Side-chain swaps in an antibody Fv against a Streptomyces heme-binding protein

The target was a heme-binding protein from Streptomyces, possibly a single domain of it. Its sequence: MRGSVTVLDAGGHLLGFRRDDAAVLISGETSTRKAYTALQLDTPTADLVELVRPDGLFHTLPTALDRPLLFLAGGVPLHRDGRLIGAIGFGGGAPEQDHRIVTAAIAEADLA

The starting heavy and light variable domains: VH: DVQLQESGPSLVKPSQTLSLTCSVTGDSVRSSLWSWIRKFPGNRLEYMGYVKSPRLKGYNPSLKSRISITRDTSKNQYYLDLNSVTTEDTATYYCANSSLEYWGQGTLVTVSA VL: DIVLTQSPATLSVTPGNSVSLSCRASQSIESRLHWYQQKSHESPRLLIKYANRLESGIPSRFSGSGSGTDFTLSINSVETEDFGMYFCQQSYELPLTFGGGTKLEIK

The predicted pose of the binder on its target:
Amino acid sequence: MRGSVTVLDAGGHLLGFRRDDAAVLISGETSTRKAYTALQLDTPTADLVELVRPDGLFHTLPTALDRPLLFLAGGVPLHRDGRLIGAIGFGGGAPEQDHRIVTAAIAEADLA
Amino acid sequence: DVQLQESGPSLVKPSQTLSLTCSVTGDSVRSSLWSWIRKFPGNRLEYMGYVKSPRLKGYNPSLKSRISITRDTSKNQYYLDLNSVTTEDTATYYCANSSLEYWGQGTLVTVSA
Amino acid sequence: DIVLTQSPATLSVTPGNSVSLSCRASQSIESRLHWYQQKSHESPRLLIKYANRLESGIPSRFSGSGSGTDFTLSINSVETEDFGMYFCQQSYELPLTFGGGTKLEIK
């Protein structure tokens, strides 16, 4: 695993961060921004990618806000009993691989 | 293949709430963004709004105070609630996906005393 | 809201002839204009997306052109199954909006 993972609580505060020794340095920032984005919209960032594409419904959103959003797969909201309790993000791999990593972690922890 | 089917009452009295269900098959309600559209007598189409998640949803400003769109991922359904209806809300109501490529068959709702 | 104005409201044509339908937007919508066909008692059917991209399963006699504010749907050699209503729809900004429609009918 060549990346970083960020876990945020429902208020957006850092609960945990880990960066692999071999991960590129920017992976810490991207993992955090993916988690933040998923939390803010209560939506996996993988689902936002198509919406913010040039031909997507929210095509202007990436440039409309001065916020630390990142519209790449790898961020997923966390739920317990249907309630949003936080978000997790992974950065450093291909976006689709990052998404699979976090969704597998969520499924194992029963936090979908 | 994605399939959508509207269901609900065909007759609603003025001042009541119009409630419709869209049942989705061939895709997960959780994984996509879903819309409601209506067609008035006289062939005017109006986009009503969408839902993706509890924090990502939006409504046509013309309906903002009266409309709610929600989902139930366990039933693979999403819903339209339109409050305080009048005869001007008589229309055929459609559910559709985000790109408006897949539409339900539509359900005519008449608002009459 | 972006207003889409379709003209003519009604277009009468003899099968075999070609027609063009117009959609004008109240502001530039780039190429984010889509065309639908709707026959009586049916749901709208997507024909053209993004001004000129023919949807899978739609006959090649349908084509679209334009960008910015002026858009055209063309039907070469109209067939009897082509009669019905045609709507344009913009996806440039929310709320999504539709044109008032053009009725294509037999002459």

The site ran along the target from L39 to H59, through helical stretches and loops, with strand residue L84 nearby. It combined hydrophobic side chains (L51, L57, F58) with acidic ones (D42, D47, E50, D55). Numbering is sequential along each chain. Antibody residues are marked heavy or light, and unmarked residues are the target's.

All structures and binding outcomes here were computed, not measured. Each trial was compared with the parent sequence, the best design up to that point.

Trial 1 made heavy R55Q and light L94P, and predicted binding was weaker. In the parent sequence, heavy R55 in CDR-H2 hydrogen-bonded to the L39 backbone and lay along Q40, L41, D42 and L84, while light L94 in CDR-L3 covered L57 and F58. Glutamine is shorter and uncharged, and proline restricts the backbone. Either could have mattered, but the variant could not be placed reliably.

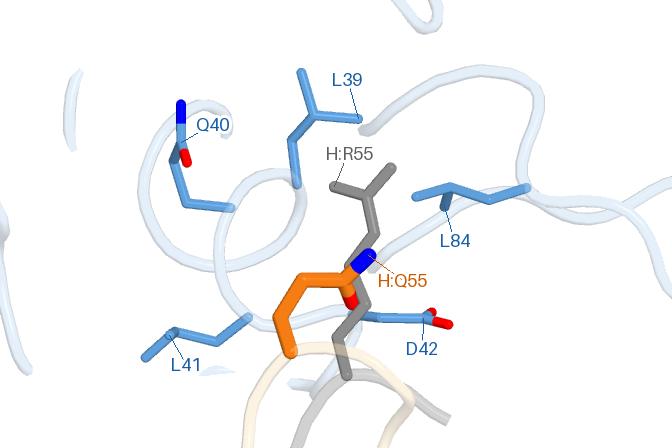
Heavy R55Q beside L39, Q40, L41, D42 and L84, with the old side chain gray, the new one orange and target residues blue. Throughout, dashed lines are the polar contacts of just the one model drawn; the text counts only contacts that most of the models share.

Trial 2 combined heavy Y50F, heavy R55Y and light L94E, and it scored below the parent sequence. Its binding geometry was uncertain. Heavy Y50, which rested on F58, lost only a hydroxyl. More drastically, a rigid ring replaced the flexible arginine, and a carboxylate replaced a leucine facing hydrophobic L57 and F58.

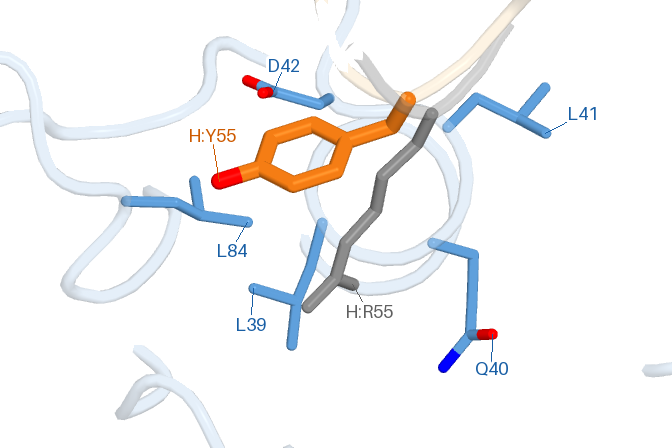
Heavy R55Y laid onto the earlier design's pose, near L39, Q40, L41, D42 and L84.

Trial 3, light Y50F alone, was predicted to be beneficial. This CDR-L2 tyrosine had leaned on D55 and hydrogen-bonded to its backbone. Phenylalanine kept the ring contact without the bond. Perhaps the hydroxyl had not repaid the cost of shedding water, although the contacts alone did not explain the gain. Light F50 was carried forward.

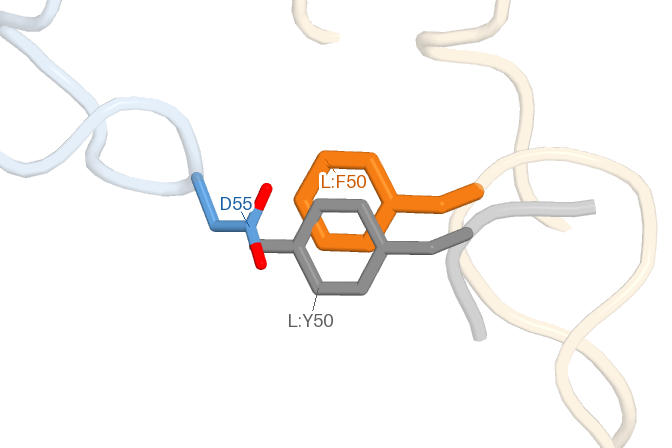
Light Y50F next to D55.

Trial 4 paired heavy K52M with the reversion light F50Y, and predicted binding was much weaker. Heavy K52 in CDR-H2 had lain against T43 and formed a salt bridge with D47. Methionine has similar reach but no charge, so it could not make that bridge. No dependable pose emerged, and the reversion, which undid the previous gain, probably shared the blame.

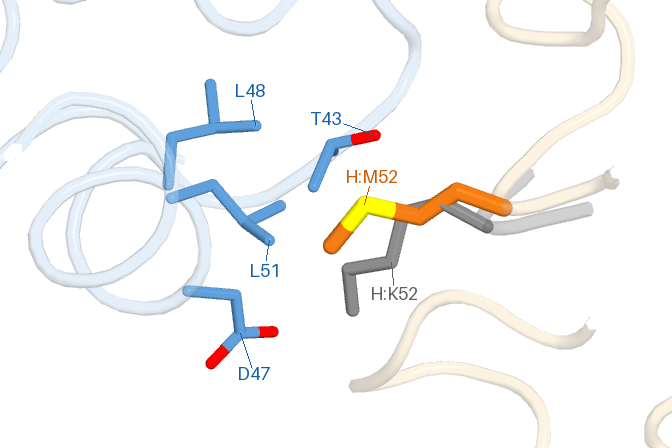
Heavy K52M among T43, D47, L48 and L51.

In trial 5, heavy K52L, heavy S99Y and light Y92I were together disfavored by the calculation. Heavy S99 in CDR-H3 had made no lasting contact, and light Y92 had bonded to H59 through its backbone, which isoleucine could in principle do too. The lysine's lost charge was thus a plausible cause, but the model was too uncertain to show what any swap did.

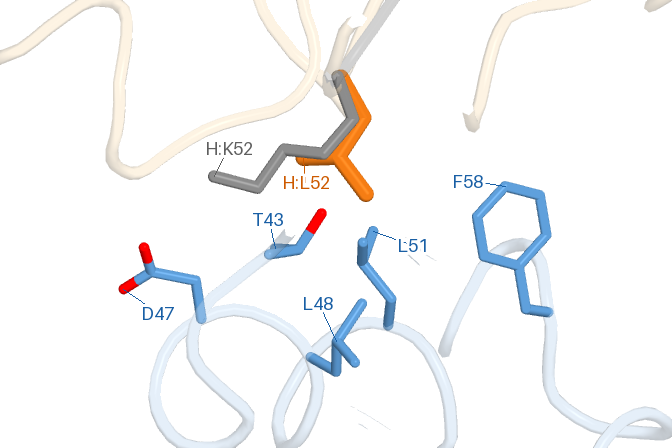
Heavy K52L with T43, D47, L48, L51 and F58.

Trial 6 introduced heavy S31R and heavy L56F, a pair predicted to be harmful. Heavy position 31 only grazed D47 with either side chain. At heavy 56, phenylalanine kept leucine's contact with F58 and also reached L41 and L48. Meanwhile, heavy K52 lost its packing against D47, heavy S53 its packing against D42, and heavy R55 its bond to the L39 backbone. The larger ring may have displaced the rest of CDR-H2.

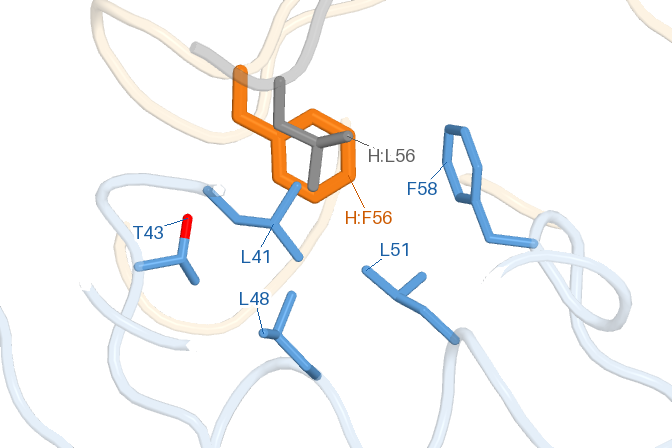
Heavy L56F among L41, T43, L48, L51 and F58.

Trial 7, heavy S31A with light S91N, was predicted to be neutral. Heavy A31 was as marginal to D47 as the serine had been. Light N91 brushed D55 and L57 as well as H59, but made no firm contact. The parent sequence stayed.

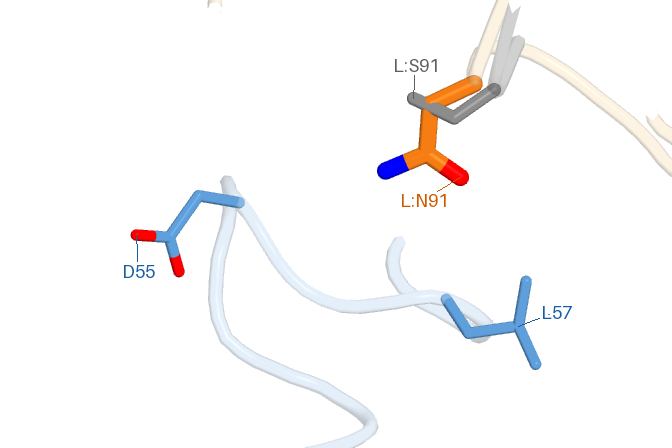
Light S91N near D55 and L57.

Trial 8 made heavy L33I, Y50F and K52A, and it scored far below the parent sequence. Heavy L33 in CDR-H1 had sat against L51, L57 and F58, and isoleucine's branch nearer the backbone might have fitted there poorly. Heavy 50 again lost its hydroxyl beside F58, and alanine could not bridge to D47. With no trustworthy structure, these effects could not be separated.

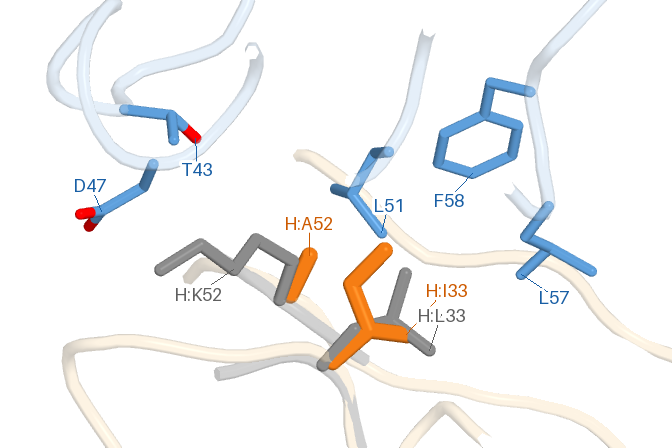
Heavy L33I and K52A laid onto the earlier design's pose, with T43, D47, L51, L57 and F58.

For trial 9, heavy L33N with light R32I, predicted binding was much weaker. Asparagine put a polar amide where leucine had met the hydrophobic patch. Light R32 in CDR-L1 had hydrogen-bonded to H59 and the P54 backbone, which an isoleucine side chain cannot do. Both were plausible mismatches, though the variant's position on the target remained unresolved.

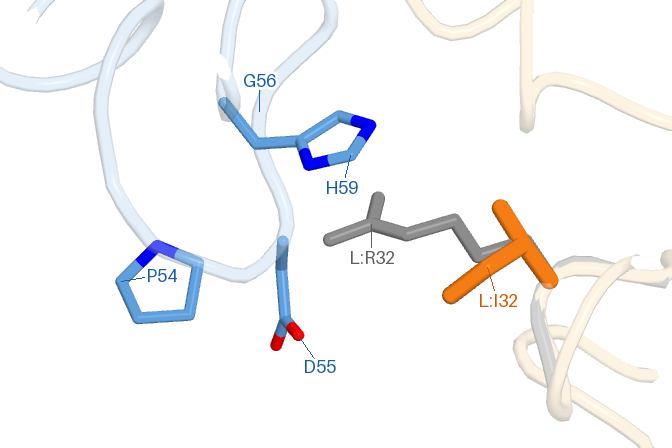
Light R32I laid onto the earlier design's pose, near P54, D55, G56 and H59.

Trial 10 brought together heavy S99Y and light S91N, and the calculation favored it. Where serine had made no steady contact, heavy Y99 lay against E50, G56 and L57 and hydrogen-bonded to E50 and the L57 backbone. Light N91 stayed marginal. Light R32 gained a bond to the G56 backbone, while heavy L33 drew away from L51. The tyrosine, offering both a broad ring and a polar tip, was the likelier contributor, but it was not tested alone. Both swaps were kept.

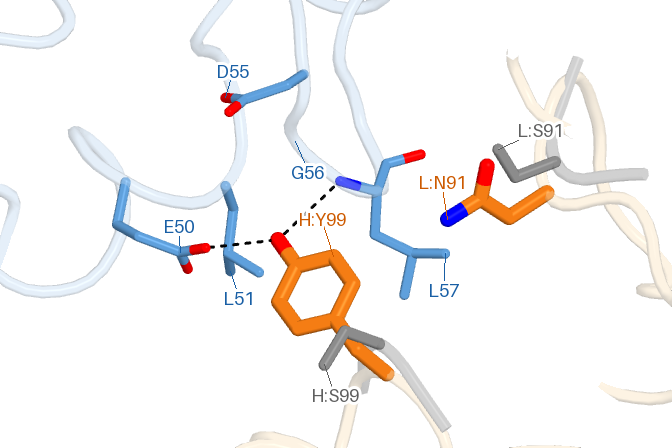
Heavy S99Y and light S91N with E50, L51, D55, G56 and L57.

Trial 11 combined heavy L56F, light N91R and light Y92N, and was predicted to be strongly deleterious. Heavy F56 spread onto T43, L48 and L51, light R91 only skimmed the target, and light N92 kept the backbone bond to H59 but lost the ring's packing. There were gains elsewhere, including a heavy R55 salt bridge with D42. However, heavy S53 lost its bonds to the L41 and D42 backbone, and heavy K52 left T43. As in trial 6, phenylalanine at heavy 56 coincided with a disturbed CDR-H2.

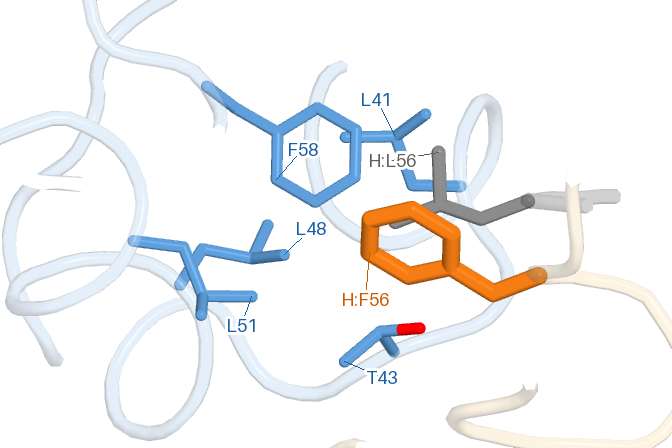
Heavy L56F surrounded by L41, T43, L48, L51 and F58.

Trial 12, heavy S98G with light L94M, gave stronger predicted binding. Heavy 98 was at the fringe of L57 before and after, and light M94 touched L57 and F58 only lightly, where leucine had pressed on F58. The gains were elsewhere: heavy L33 and Y99 closed on L51, and light N91 on L57. A smaller or more flexible residue may have let its neighbors settle. Both swaps entered the parent sequence.

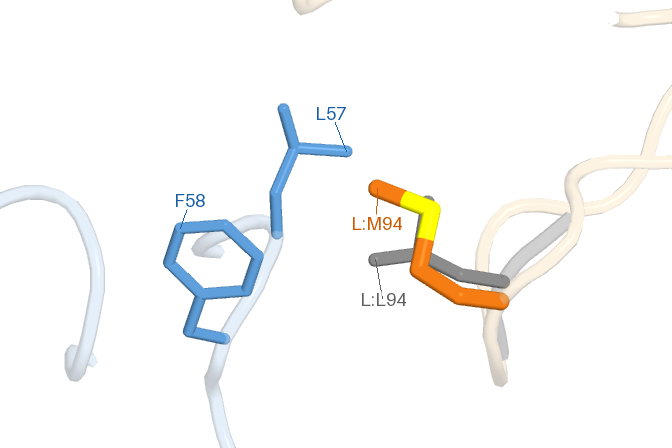
Light L94M beside L57 and F58.

Trial 13 made heavy R30Y, K52Y and Y99D, which the calculation strongly disfavored. Heavy R30 had been peripheral to D47, but heavy K52 supplied the salt bridge and heavy Y99 covered L51, G56 and L57. The swaps removed positive charges and added a negative one near an acidic surface, which probably hurt. No credible pose was obtained.

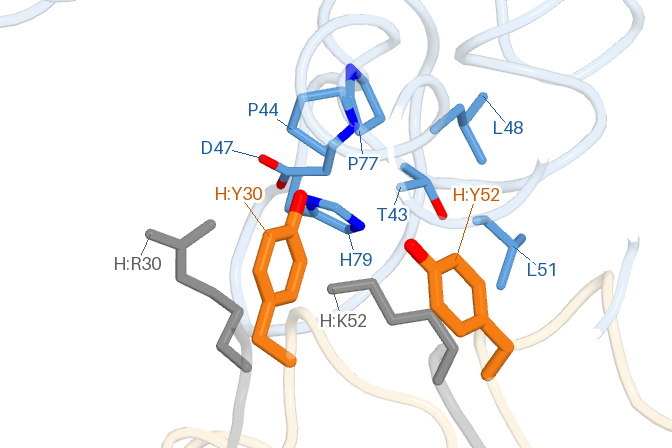
Heavy K52Y and R30Y with T43, P44, D47, L48, L51, P77 and H79.

Trial 14 tested heavy K52L alone, and it was predicted to be harmful. Leucine still met T43 but lost both the packing and the salt bridge with D47. Heavy L33 also slipped off L51, and light R32 off D55. This isolated swap suggested that hydrophobic bulk could not replace the lysine's charge and reach, in agreement with every other variant at this position.

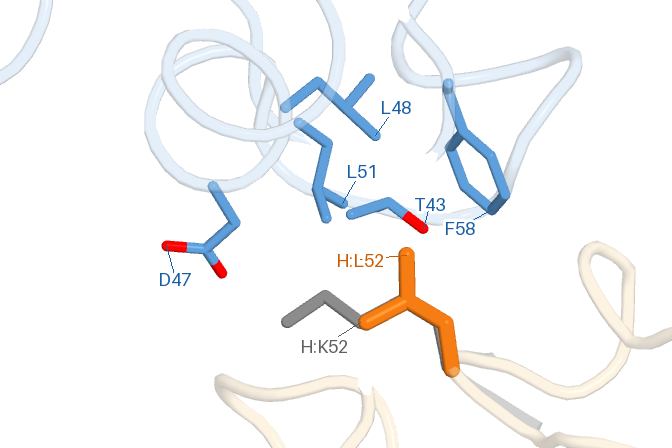
Heavy K52L near T43, D47, L48, L51 and F58.

In trial 15, light R53Y and Y92I scored about level with the parent sequence. Light R53 in CDR-L2 had only brushed D55, and tyrosine made no persistent contact. Light I92 gave up the packing against H59 but preserved the backbone bond, suggesting that the ring was dispensable. Neither swap was kept.

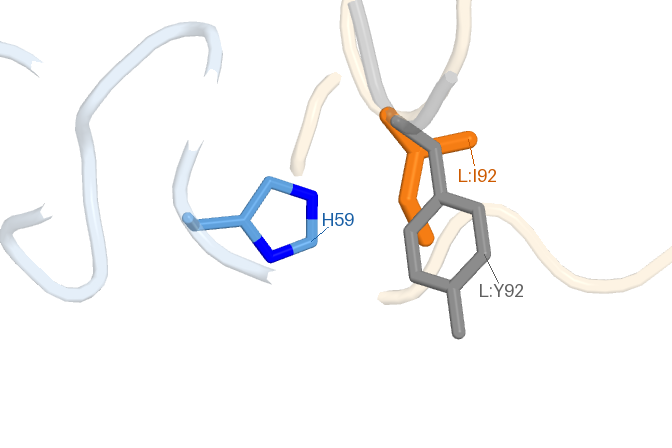
Light Y92I next to H59.

Trial 16, heavy L56V with light Y92G, scored far below the parent sequence. The shorter valine may have fallen short of F58. Glycine can still form a backbone bond, but its flexibility might have loosened the loop facing H59. The structure was too doubtful to distinguish these possibilities.

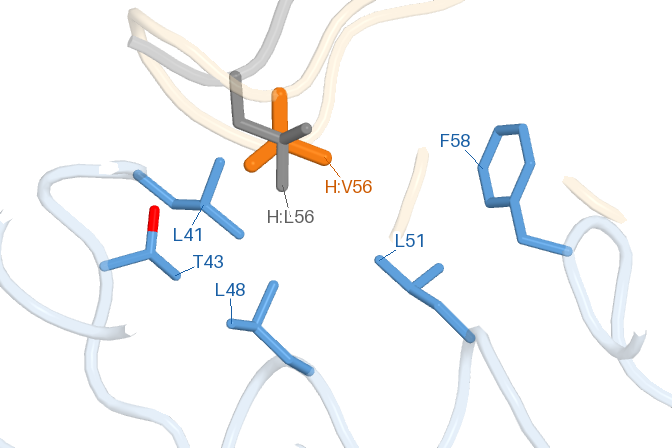
Heavy L56V with L41, T43, L48, L51 and F58.

Trial 17, light S31K, was predicted to be harmless but no improvement. Neither side chain at this CDR-L1 position engaged the target consistently, so the added charge apparently found no partner. The serine was retained.

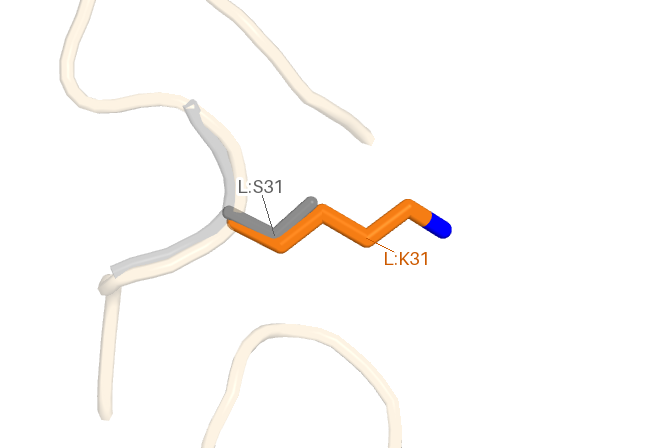
Light S31K, with no target residue close enough to be drawn.

Trial 18 made light N91S, Y92S and P95L, and predicted binding was stronger. Light 91 returned to serine and gave up its packing on L57, light S92 kept only the backbone bond to H59, and light 95 stayed clear of the target. Light M94 now sat firmly against L57 and F58, although light R32 lost its contact with D55 and its bond to G56. Replacing the proline and shrinking nearby side chains may have reshaped CDR-L3 around the methionine. All three swaps were kept.

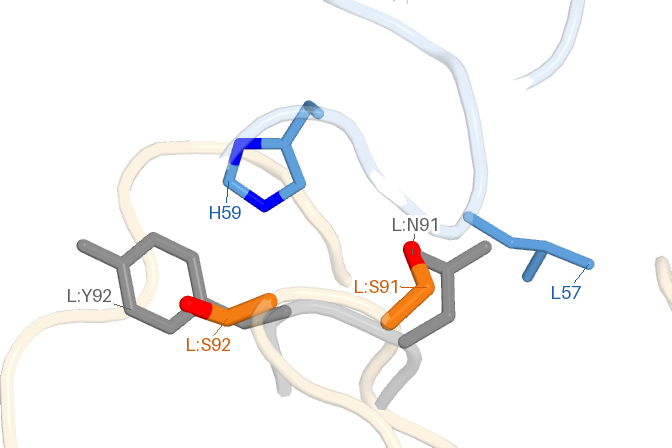
Light Y92S and N91S beside L57 and H59.

The design from trial 18 was the best overall, with a confidently modeled interface and much stronger predicted binding than the start. It carried heavy S98G and S99Y and light Y50F, Y92S, L94M and P95L. Its sequences: VH: DVQLQESGPSLVKPSQTLSLTCSVTGDSVRSSLWSWIRKFPGNRLEYMGYVKSPRLKGYNPSLKSRISITRDTSKNQYYLDLNSVTTEDTATYYCANGYLEYWGQGTLVTVSA VL: DIVLTQSPATLSVTPGNSVSLSCRASQSIESRLHWYQQKSHESPRLLIKFANRLESGIPSRFSGSGSGTDFTLSINSVETEDFGMYFCQQSSEMLLTFGGGTKLEIK

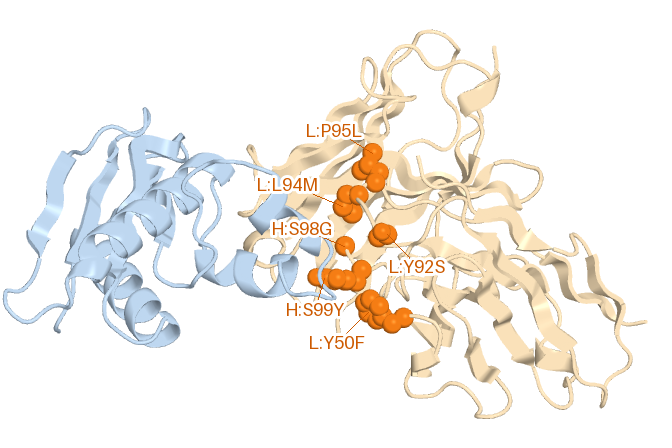
The whole final complex, with the target pale blue, the binder pale orange and side chains that differ from the start as orange spheres.

The predictions favored nonpolar cover for L57 and F58, supplied by heavy L33, Y50 and L56 and light M94 and L96. They also favored designs with heavy Y99, whose ring reached L51 and G56 and which hydrogen-bonded to E50 and the L57 backbone. Around this patch, the best-supported need was a long, positive side chain at heavy 52 for D47. Small, polar heavy S53 and long heavy R55 held the L39 to T43 stretch through hydrogen bonds and packing.

On the light chain, phenylalanine was preferred to tyrosine at position 50 beside D55, with which light R53 formed a salt bridge in the final model. Light R32 held the P54 backbone and lay against H59. Light 92 bonded to H59 through its backbone, and serine sufficed there.

The calculation argued most clearly against removing the charge at heavy 52. It also disfavored combinations that resized heavy L56, replaced heavy R55, heavy L33 or light R32, or put proline or an acid at light 94, though none of these was tested alone. Additional contacts were no guarantee of stronger predicted binding, particularly when hydrogen bonds from CDR-H2 were lost in exchange.